The starting design was a 65-residue helical minibinder set against an HTH gntR-type domain-containing protein from Lachnospiraceae.

Target sequence: MNKKLEIIINFKTSVPFYEQIVNQIKASILNRELDDGELLPSVRTLAKELEISILTVQKAFESLRQEGIIESVVGKGNYVKYDYIHKIEDEDIQSFESRIESIVREAKKRNLSENELINLVRLFYCD

Starting binder: SVRERVERLEERYKAYLDAGPEEDDALDDEILDAFFQGFLALMREAGEEGPELYRELERTLADYR

Modelled complex:
């Protein structure tokens, strides 16, 4: 059981509890607090620690399984999937590249030269 | 009816919880998942009958914290 997994349920937001669990597990994977292939706590253990229903934890785990973030292995439990971190990093880079392409397209419409755009980029890096 | 089958599944679920957990955490998770998948299947059937029945059952199951 991974003792480093910390989840805190916020009662003051309209975000459903299962979604809060999903988001925090994703964040723990991205922060490397949960490793590839790591075993998650049992449903009953997590429900007890968070003082929430077993059904709520099951809903969170089902959502994570459907997204491909965790995998259930018969007789073993629920594990973080090996490739999720790599997949997330690739998608983040692709989004950044798309934003740059959009900026270049707008700059061309406004007749901003390549050098003028590069100088603007350099200016922001200095701030 | 779908409502009657949800109530019966809910009774069996509560009985399982009251009997105490399986010693093997993995087996316990598998049994709990079987109940969860049963509830999901019944909710799908309720949705096919109409959105009002689905929403009623959804509210009933959401009473679990």
């Amino acid at each position: 059981m991974n003792k480093k997994l910390e989840i805190i349920i916020n009662f003051k937001t309209s975000v459903p509890f299962y979604e809060q669990i999903v988001n925090q597990i994703k964040a723990s994977i991205l922060n490397r607090e949960l490793d590839d292939g790591e075993l998650l706590p049992s449903v009953r253990t997590l429900a007890k620690e968070l003082e929430i229903s077993i059904l709520t934890v099951q809903k969170a785990f089902e959502s994570l399984r459907q997204e491909g973030i965790i995998e259930s292995v018969v007789g073993k439990g629920n594990y973080v999937k090996y490739d999720y971190i790599h997949k997330i990093e690739d998608e983040d880079i692709q989004s950044f590249e798309s934003r740059i392409e959009s900026i270049v397209r707008e700059a061309k419409k406004r007749n901003l030269s390549e050098n003028e755009l590069i100088n603007l980029v350099r200016l922001f890096y200095c701030d | 009816s779908v409502r009657e089958r949800v109530e019966r599944l809910e009774e069996r679920y509560k009985a399982y919880l009251d009997a105490g957990p399986e010693e093997d955490d993995a087996l316990d998770d598998e049994i709990l998942d079987a109940f969860f998948q049963g509830f999901l299947a019944l909710m799908r059937e309720a949705g096919e009958e109409g959105p009002e029945l689905y929403r009623e059952l959804e509210r009933t199951l959401a009473d679990y914290r």

The binder's second helix made most of the contacts. Its acidic stretch faced target Ser42 to Arg44 and the loop at target Gly75, while its Leu32, Phe36 and Phe39 lay along the target helix bearing Ile54 and Leu55. All structures and effects described here were computed from models of the interface, not measured. Each variant mutated the baseline, the best binder up to that point.

Ala26Gly/Phe39Ile changed two second-helix residues, an alanine resting on target Gly75 and Lys76 and a phenylalanine against target Leu55. Predicted affinity fell sharply, and the model found no reliable placement for the binder. Glycine may have loosened the helix, or isoleucine may have fitted poorly.

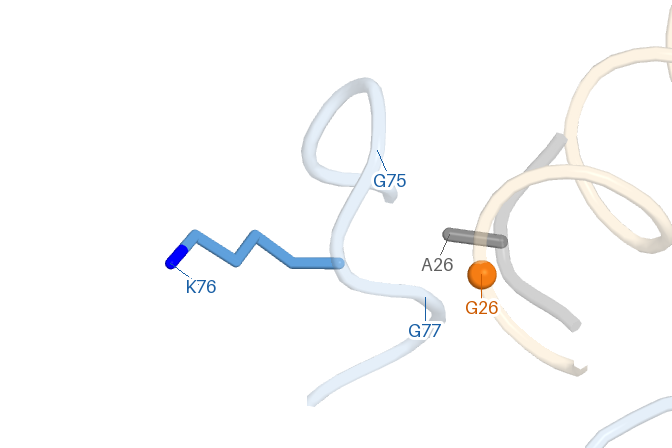
Ala26Gly near target Gly75, Lys76 and Gly77, with the old side chain gray, the new orange and target residues blue. Dashes in these pictures mark polar contacts in a single prediction; only those that persist from model to model count as bonds in the text.

Phe39Leu alone replaced the ring that met target Leu55. The calculation strongly disfavored it, leaving the binding mode uncertain. Hydrophobicity was apparently insufficient here without the ring's size or shape.

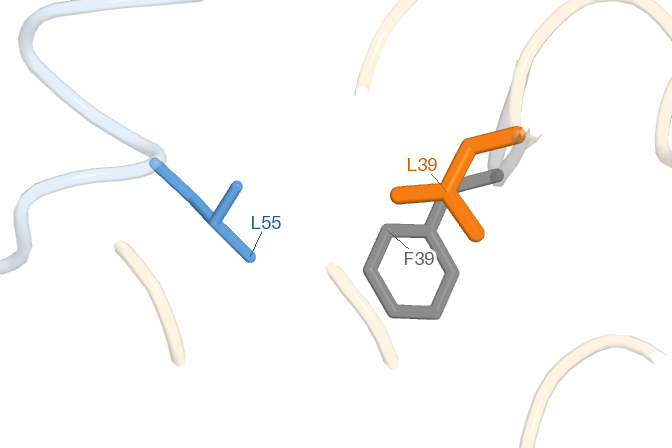
Phe39Leu beside target Leu55.

Asp28Glu/Leu32Lys lengthened the acid paired with target Arg44 and put a charge where leucine touched target Val43 and Ile54. By the model, this variant was much less likely to bind. No dependable complex emerged, and either mutation could have been responsible.

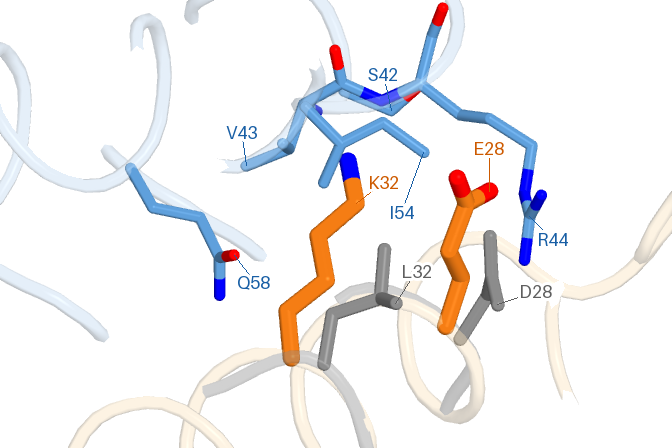
Asp28Glu/Leu32Lys laid onto the baseline pose, with target Ser42, Val43, Arg44, Ile54 and Gln58.

Leu32Lys then isolated the change at the leucine, whose backbone also hydrogen-bonded to target Gln58. Predicted affinity again dropped steeply, with no trustworthy pose. Lysine alone was enough, probably because burying a charge against nonpolar side chains is costly.

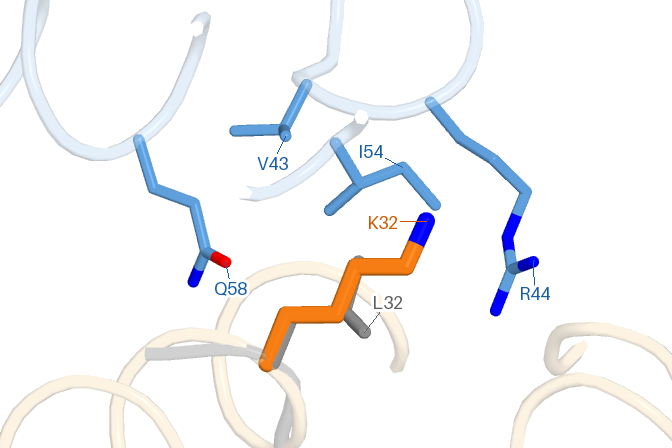
Leu32Lys laid onto the baseline pose, with target Val43, Arg44, Ile54 and Gln58.

Glu30Asp/Phe36Tyr shortened the acid hydrogen-bonded to the backbone of target Gly75 and added a hydroxyl to the ring lying on target Gln58, Lys59 and Glu62. Predicted affinity rose, and this became the baseline. Asp30 kept the hydrogen bond and added contact with target Val74, while Tyr36 also reached target Leu55. Elsewhere, binder Tyr13 bonded to target Gln58, binder Leu17 met target Ile54, and binder Phe39 left target Leu55. The fit seemed closer overall, though neither mutation could be credited separately.

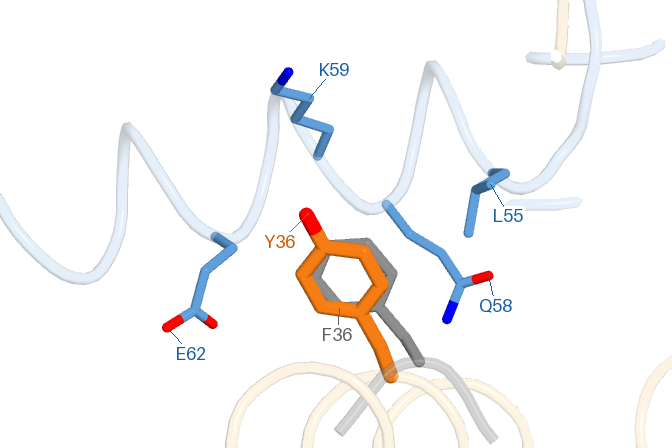
Phe36Tyr among target Leu55, Gln58, Lys59 and Glu62.

Tyr16Gln/Ala26Tyr altered a first-helix residue that grazed target Arg44 and enlarged the alanine against target Gly75 and Lys76. The pair was heavily disfavored by the calculation and could not be placed reliably. Crowding by the new ring was a plausible but unisolated cause.

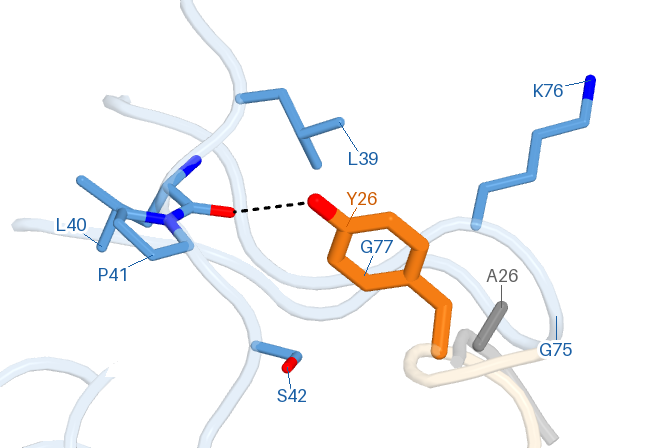
Ala26Tyr near target Leu39 to Ser42 and Gly75 to Gly77.

Tyr13Leu/Arg65Glu replaced the tyrosine touching target Leu55 and Gln58, along with the binder's terminal arginine, whose backbone hydrogen-bonded to target Ser53 and Thr56. Predicted affinity was essentially unchanged, so the baseline stayed. Leu13 made no lasting contact, but Glu65 lay against target Ile54 and bonded to its backbone, and binder Tyr54 and Leu57 reached target Leu55. Gains and losses may have cancelled.

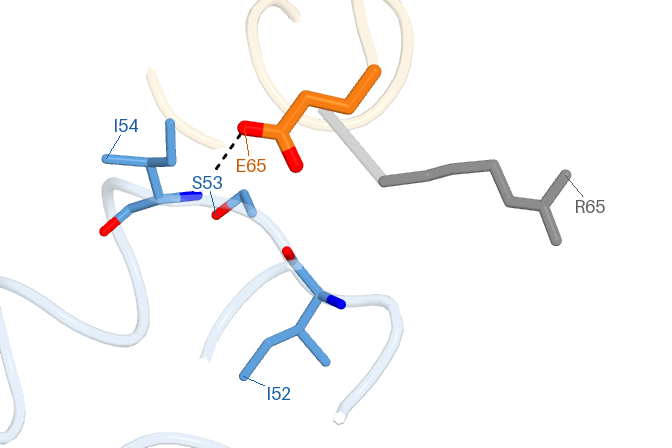
Arg65Glu with target Ile52, Ser53 and Ile54, the old binder laid onto the new pose.

Arg65Leu put a nonpolar residue at that same binder terminus, beside target Ser53 and Thr56. Predicted affinity decreased. Leucine touched target Thr56 without the former hydrogen bonds, and the links gained earlier by binder Tyr13 and Leu17 disappeared, apparently with too little to compensate.

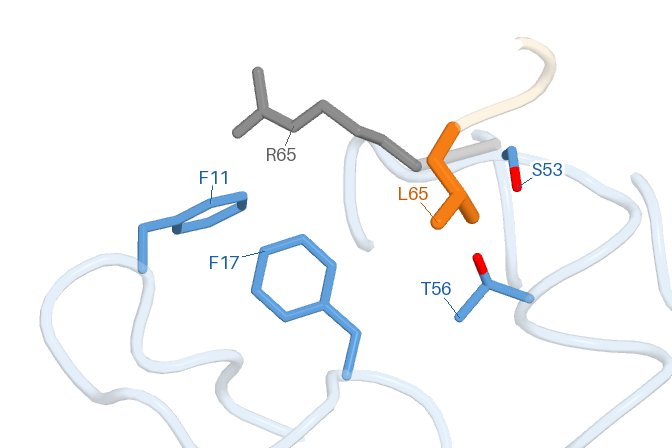
Arg65Leu near target Phe11, Phe17, Ser53 and Thr56.

Asp29Met removed a second-helix carboxylate that sat against target Ser42 and Val43 and hydrogen-bonded to the latter's backbone. It was expected to reduce affinity greatly, and no credible pose remained. Methionine probably could not stand in as a partner for the backbone amide.

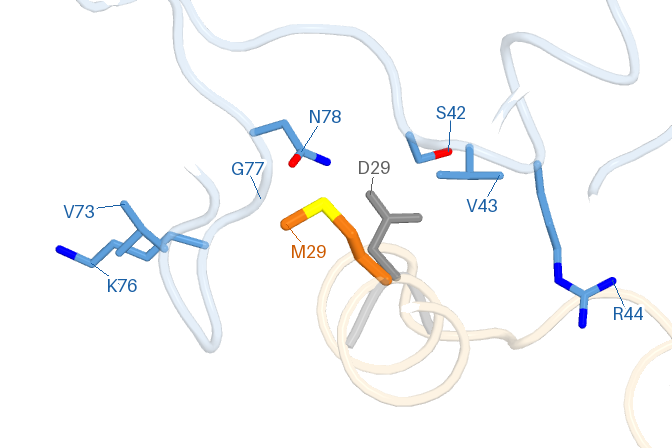
Asp29Met laid onto the baseline pose, with target Ser42 to Arg44, Val73 and Lys76 to Asn78.

Arg65Val placed a small branched residue at the binder terminus bonded to target Ser53 and Thr56. The model judged it less likely to bind. Valine only brushed target Ser53, and binder Leu17 lost target Ile54. As with leucine, and unlike glutamate, no new hydrogen bond replaced the old ones, which may explain the decline.

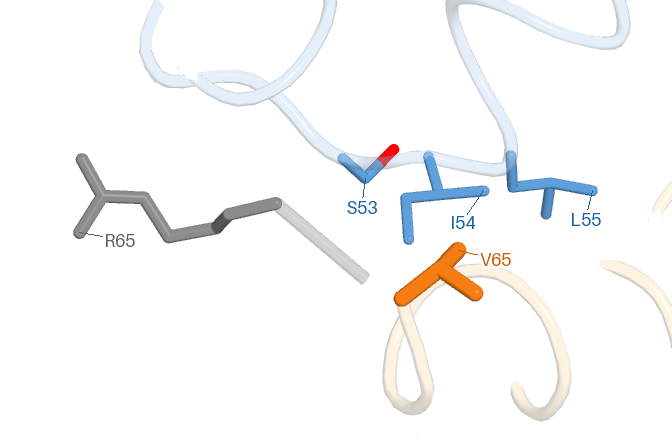
Arg65Val with target Ser53, Ile54 and Leu55, the old binder laid onto the new pose.

Leu57Met changed a third-helix residue that had no consistent contact with the target. Predicted affinity increased greatly, and the mutation joined Glu30Asp/Phe36Tyr in the baseline. Met57 settled on target Leu55, binder Tyr54 met target Lys59, and binder Glu58 touched that leucine while forming a salt bridge with that lysine. Some contacts from binder Leu17 and the tail were lost. The longer, flexible methionine probably helped the third helix engage.

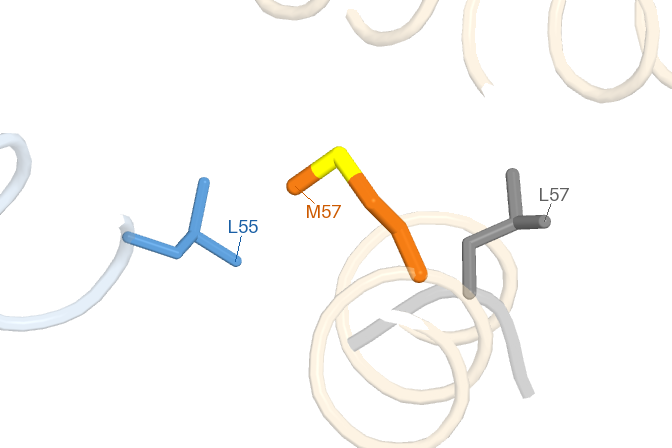
Leu57Met with target Leu55, the old binder laid onto the new pose.

Leu17Ile/Asp29Ile altered a leucine that now only skimmed target Arg44 and Ile54, plus the aspartate bonded to target Val43. The calculation strongly disfavored the pair and gave no reliable complex. Given the Asp29Met result, losing the backbone hydrogen bond was the likelier cause.

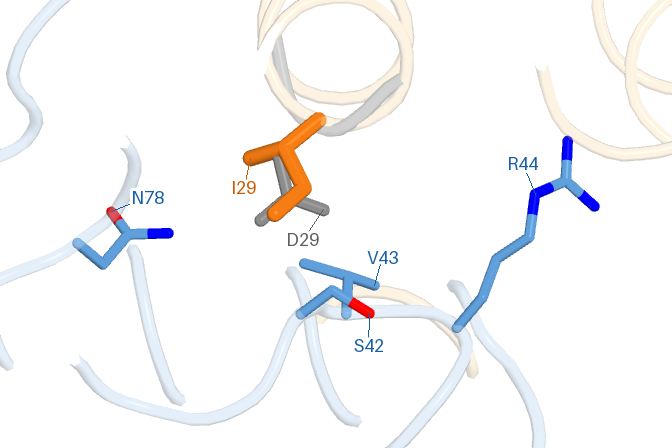
Asp29Ile laid onto the baseline pose, with target Ser42, Val43, Arg44 and Asn78.

Tyr13Ser/Glu58Arg shortened the residue hydrogen-bonded to target Gln58 and reversed the charge paired with target Lys59. A large fall in predicted affinity followed. Ser13 had no stable contact, and Arg58 still touched target Leu55 but lost the salt bridge. Because Tyr13Leu had been tolerated in another pairing, suspicion fell more on the charge reversal, though it was not tested alone.

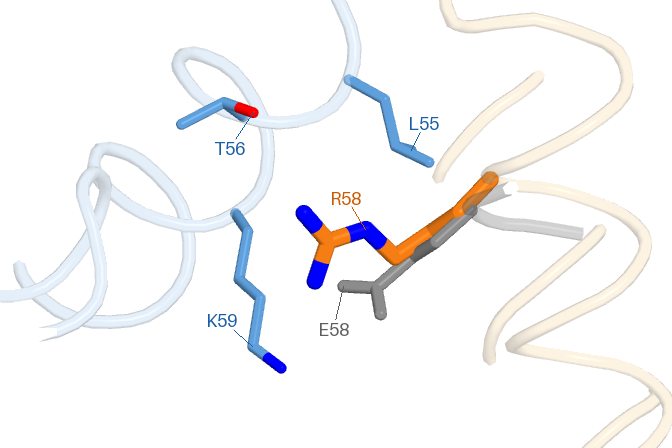
Glu58Arg beside target Leu55, Thr56 and Lys59.

Leu32Lys/Arg65Tyr replaced the leucine on target Val43 and the binder's terminal arginine, which now rested on target Glu51 and Ile52. By the model, binding became far less likely. Lys32 kept its backbone bond to target Gln58 but lost the valine, and Tyr65 retained only the isoleucine. New polar contacts with target Arg44 evidently did not compensate, consistent with the earlier cost of Leu32Lys.

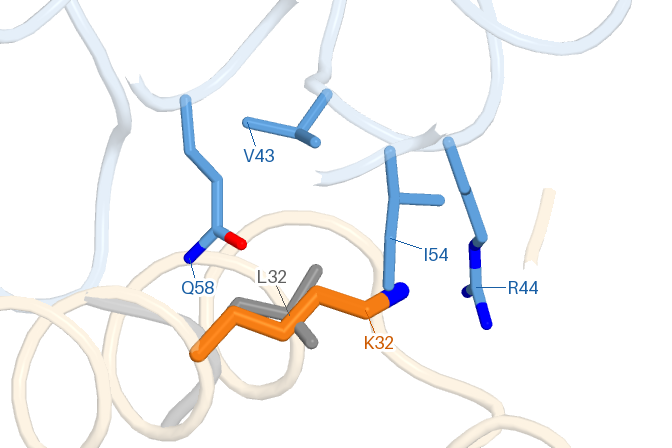
Leu32Lys among target Val43, Arg44, Ile54 and Gln58.

Asp30Glu restored the original, longer acid at the position touching target Val74 and bonded to target Gly75. Predicted affinity decreased sharply. Both contacts persisted, so they did not explain the result, but this single reversal showed that the model preferred aspartate in this baseline.

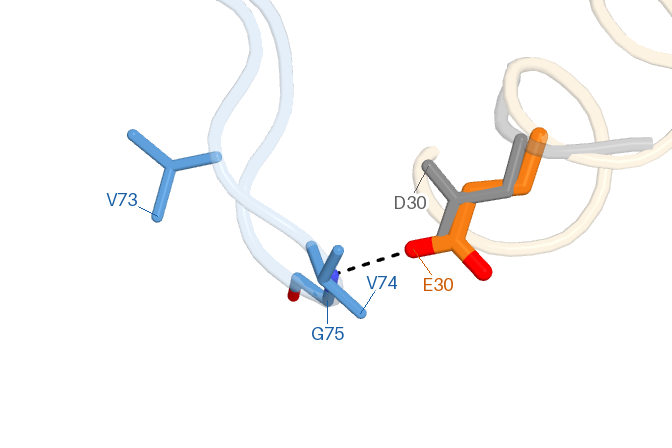
Asp30Glu beside target Val73, Val74 and Gly75.

Asp25Leu/Asp28Asn neutralized two second-helix acids, the first against target Ser42 and the second salt-bridged to target Arg44. The change was expected to reduce affinity. Leu25 only grazed target Ser42 and Thr45, and Asn28 scarcely reached the arginine. Weaker attraction to this positively charged spot was a reasonable explanation.

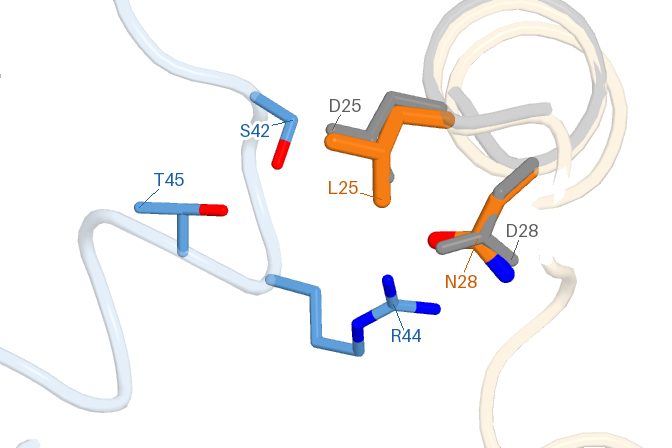
Asp25Leu/Asp28Asn near target Ser42, Arg44 and Thr45.

Leu32His put a polar ring in place of the leucine against target Val43. It was strongly disfavored by the calculation. Histidine kept the backbone bond to target Gln58 but leaned on target Ile54 instead of the valine, and binder Asp28 and Leu61 lost packing on target Arg44 and Leu55, respectively. Like lysine, it probably suited this nonpolar patch poorly.

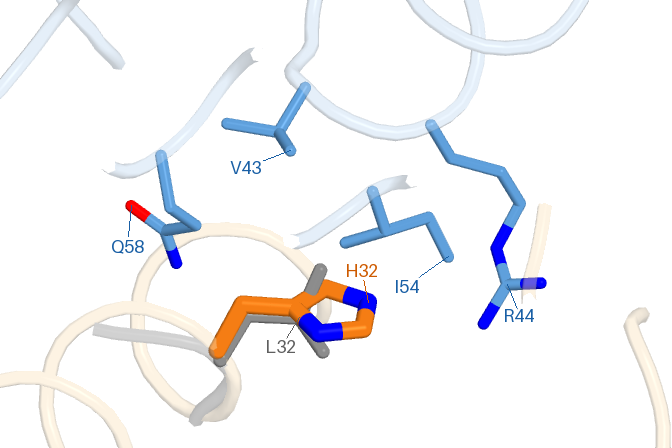
Leu32His among target Val43, Arg44, Ile54 and Gln58.

Tyr16Arg introduced a positive charge where tyrosine lightly touched target Arg44. Predicted affinity held about level, and the baseline was kept. The backbones of binder Arg16 and Leu17 hydrogen-bonded to target Arg44, and that leucine regained target Ile54. Repulsion between the arginines, and binder Leu32 parting from target Val43, may have offset those gains.

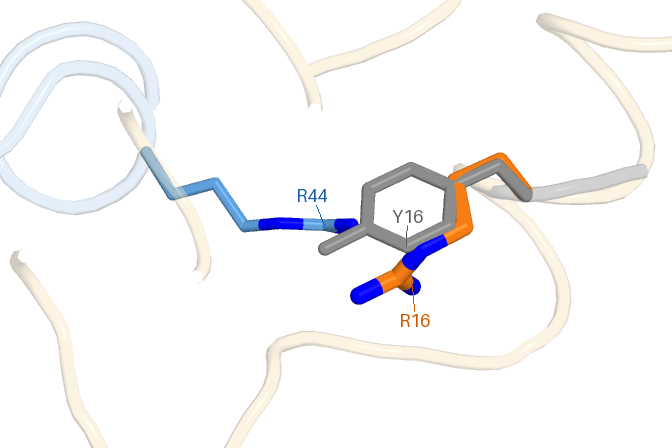
Tyr16Arg beside target Arg44.

The best design overall was Glu30Asp/Phe36Tyr/Leu57Met, with a confidently modelled interface and much higher predicted affinity than the start.

Final binder: SVRERVERLEERYKAYLDAGPEEDDALDDDILDAFYQGFLALMREAGEEGPELYREMERTLADYR

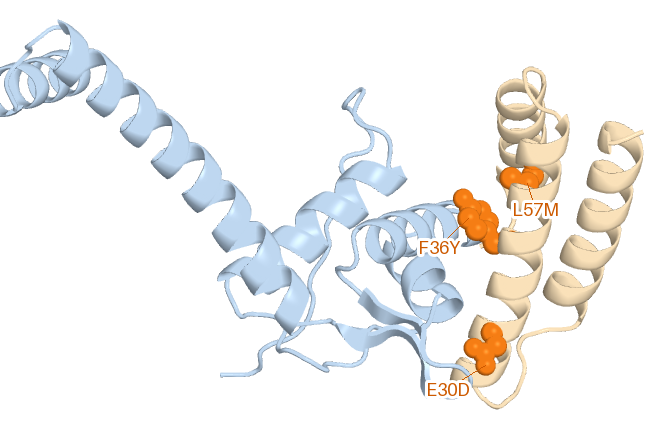
The final complex, with the target pale blue, the binder pale orange and side chains that differ from the start as orange spheres.

Taken together, the predictions favored short acids on the binder's second helix: Asp29 at the backbone of target Val43, Asp30 at that of target Gly75 and, on evidence from paired mutations only, Asp25 and Asp28 near target Ser42 and Arg44. They also favored nonpolar binder Leu32 near target Val43, and binder Met57 on target Leu55. Aromatic Tyr36 and acidic Glu58 on the binder covered the surface around target Lys59, although neither was tested alone.

The calculation disfavored polar or charged side chains at binder position 32, nonpolar ones at 29, the longer acid at 30 and, in the backgrounds tested, aliphatic replacements at binder positions 39 and 65. Paired mutations also cautioned against replacing binder Ala26 or placing a positive charge opposite target Lys59.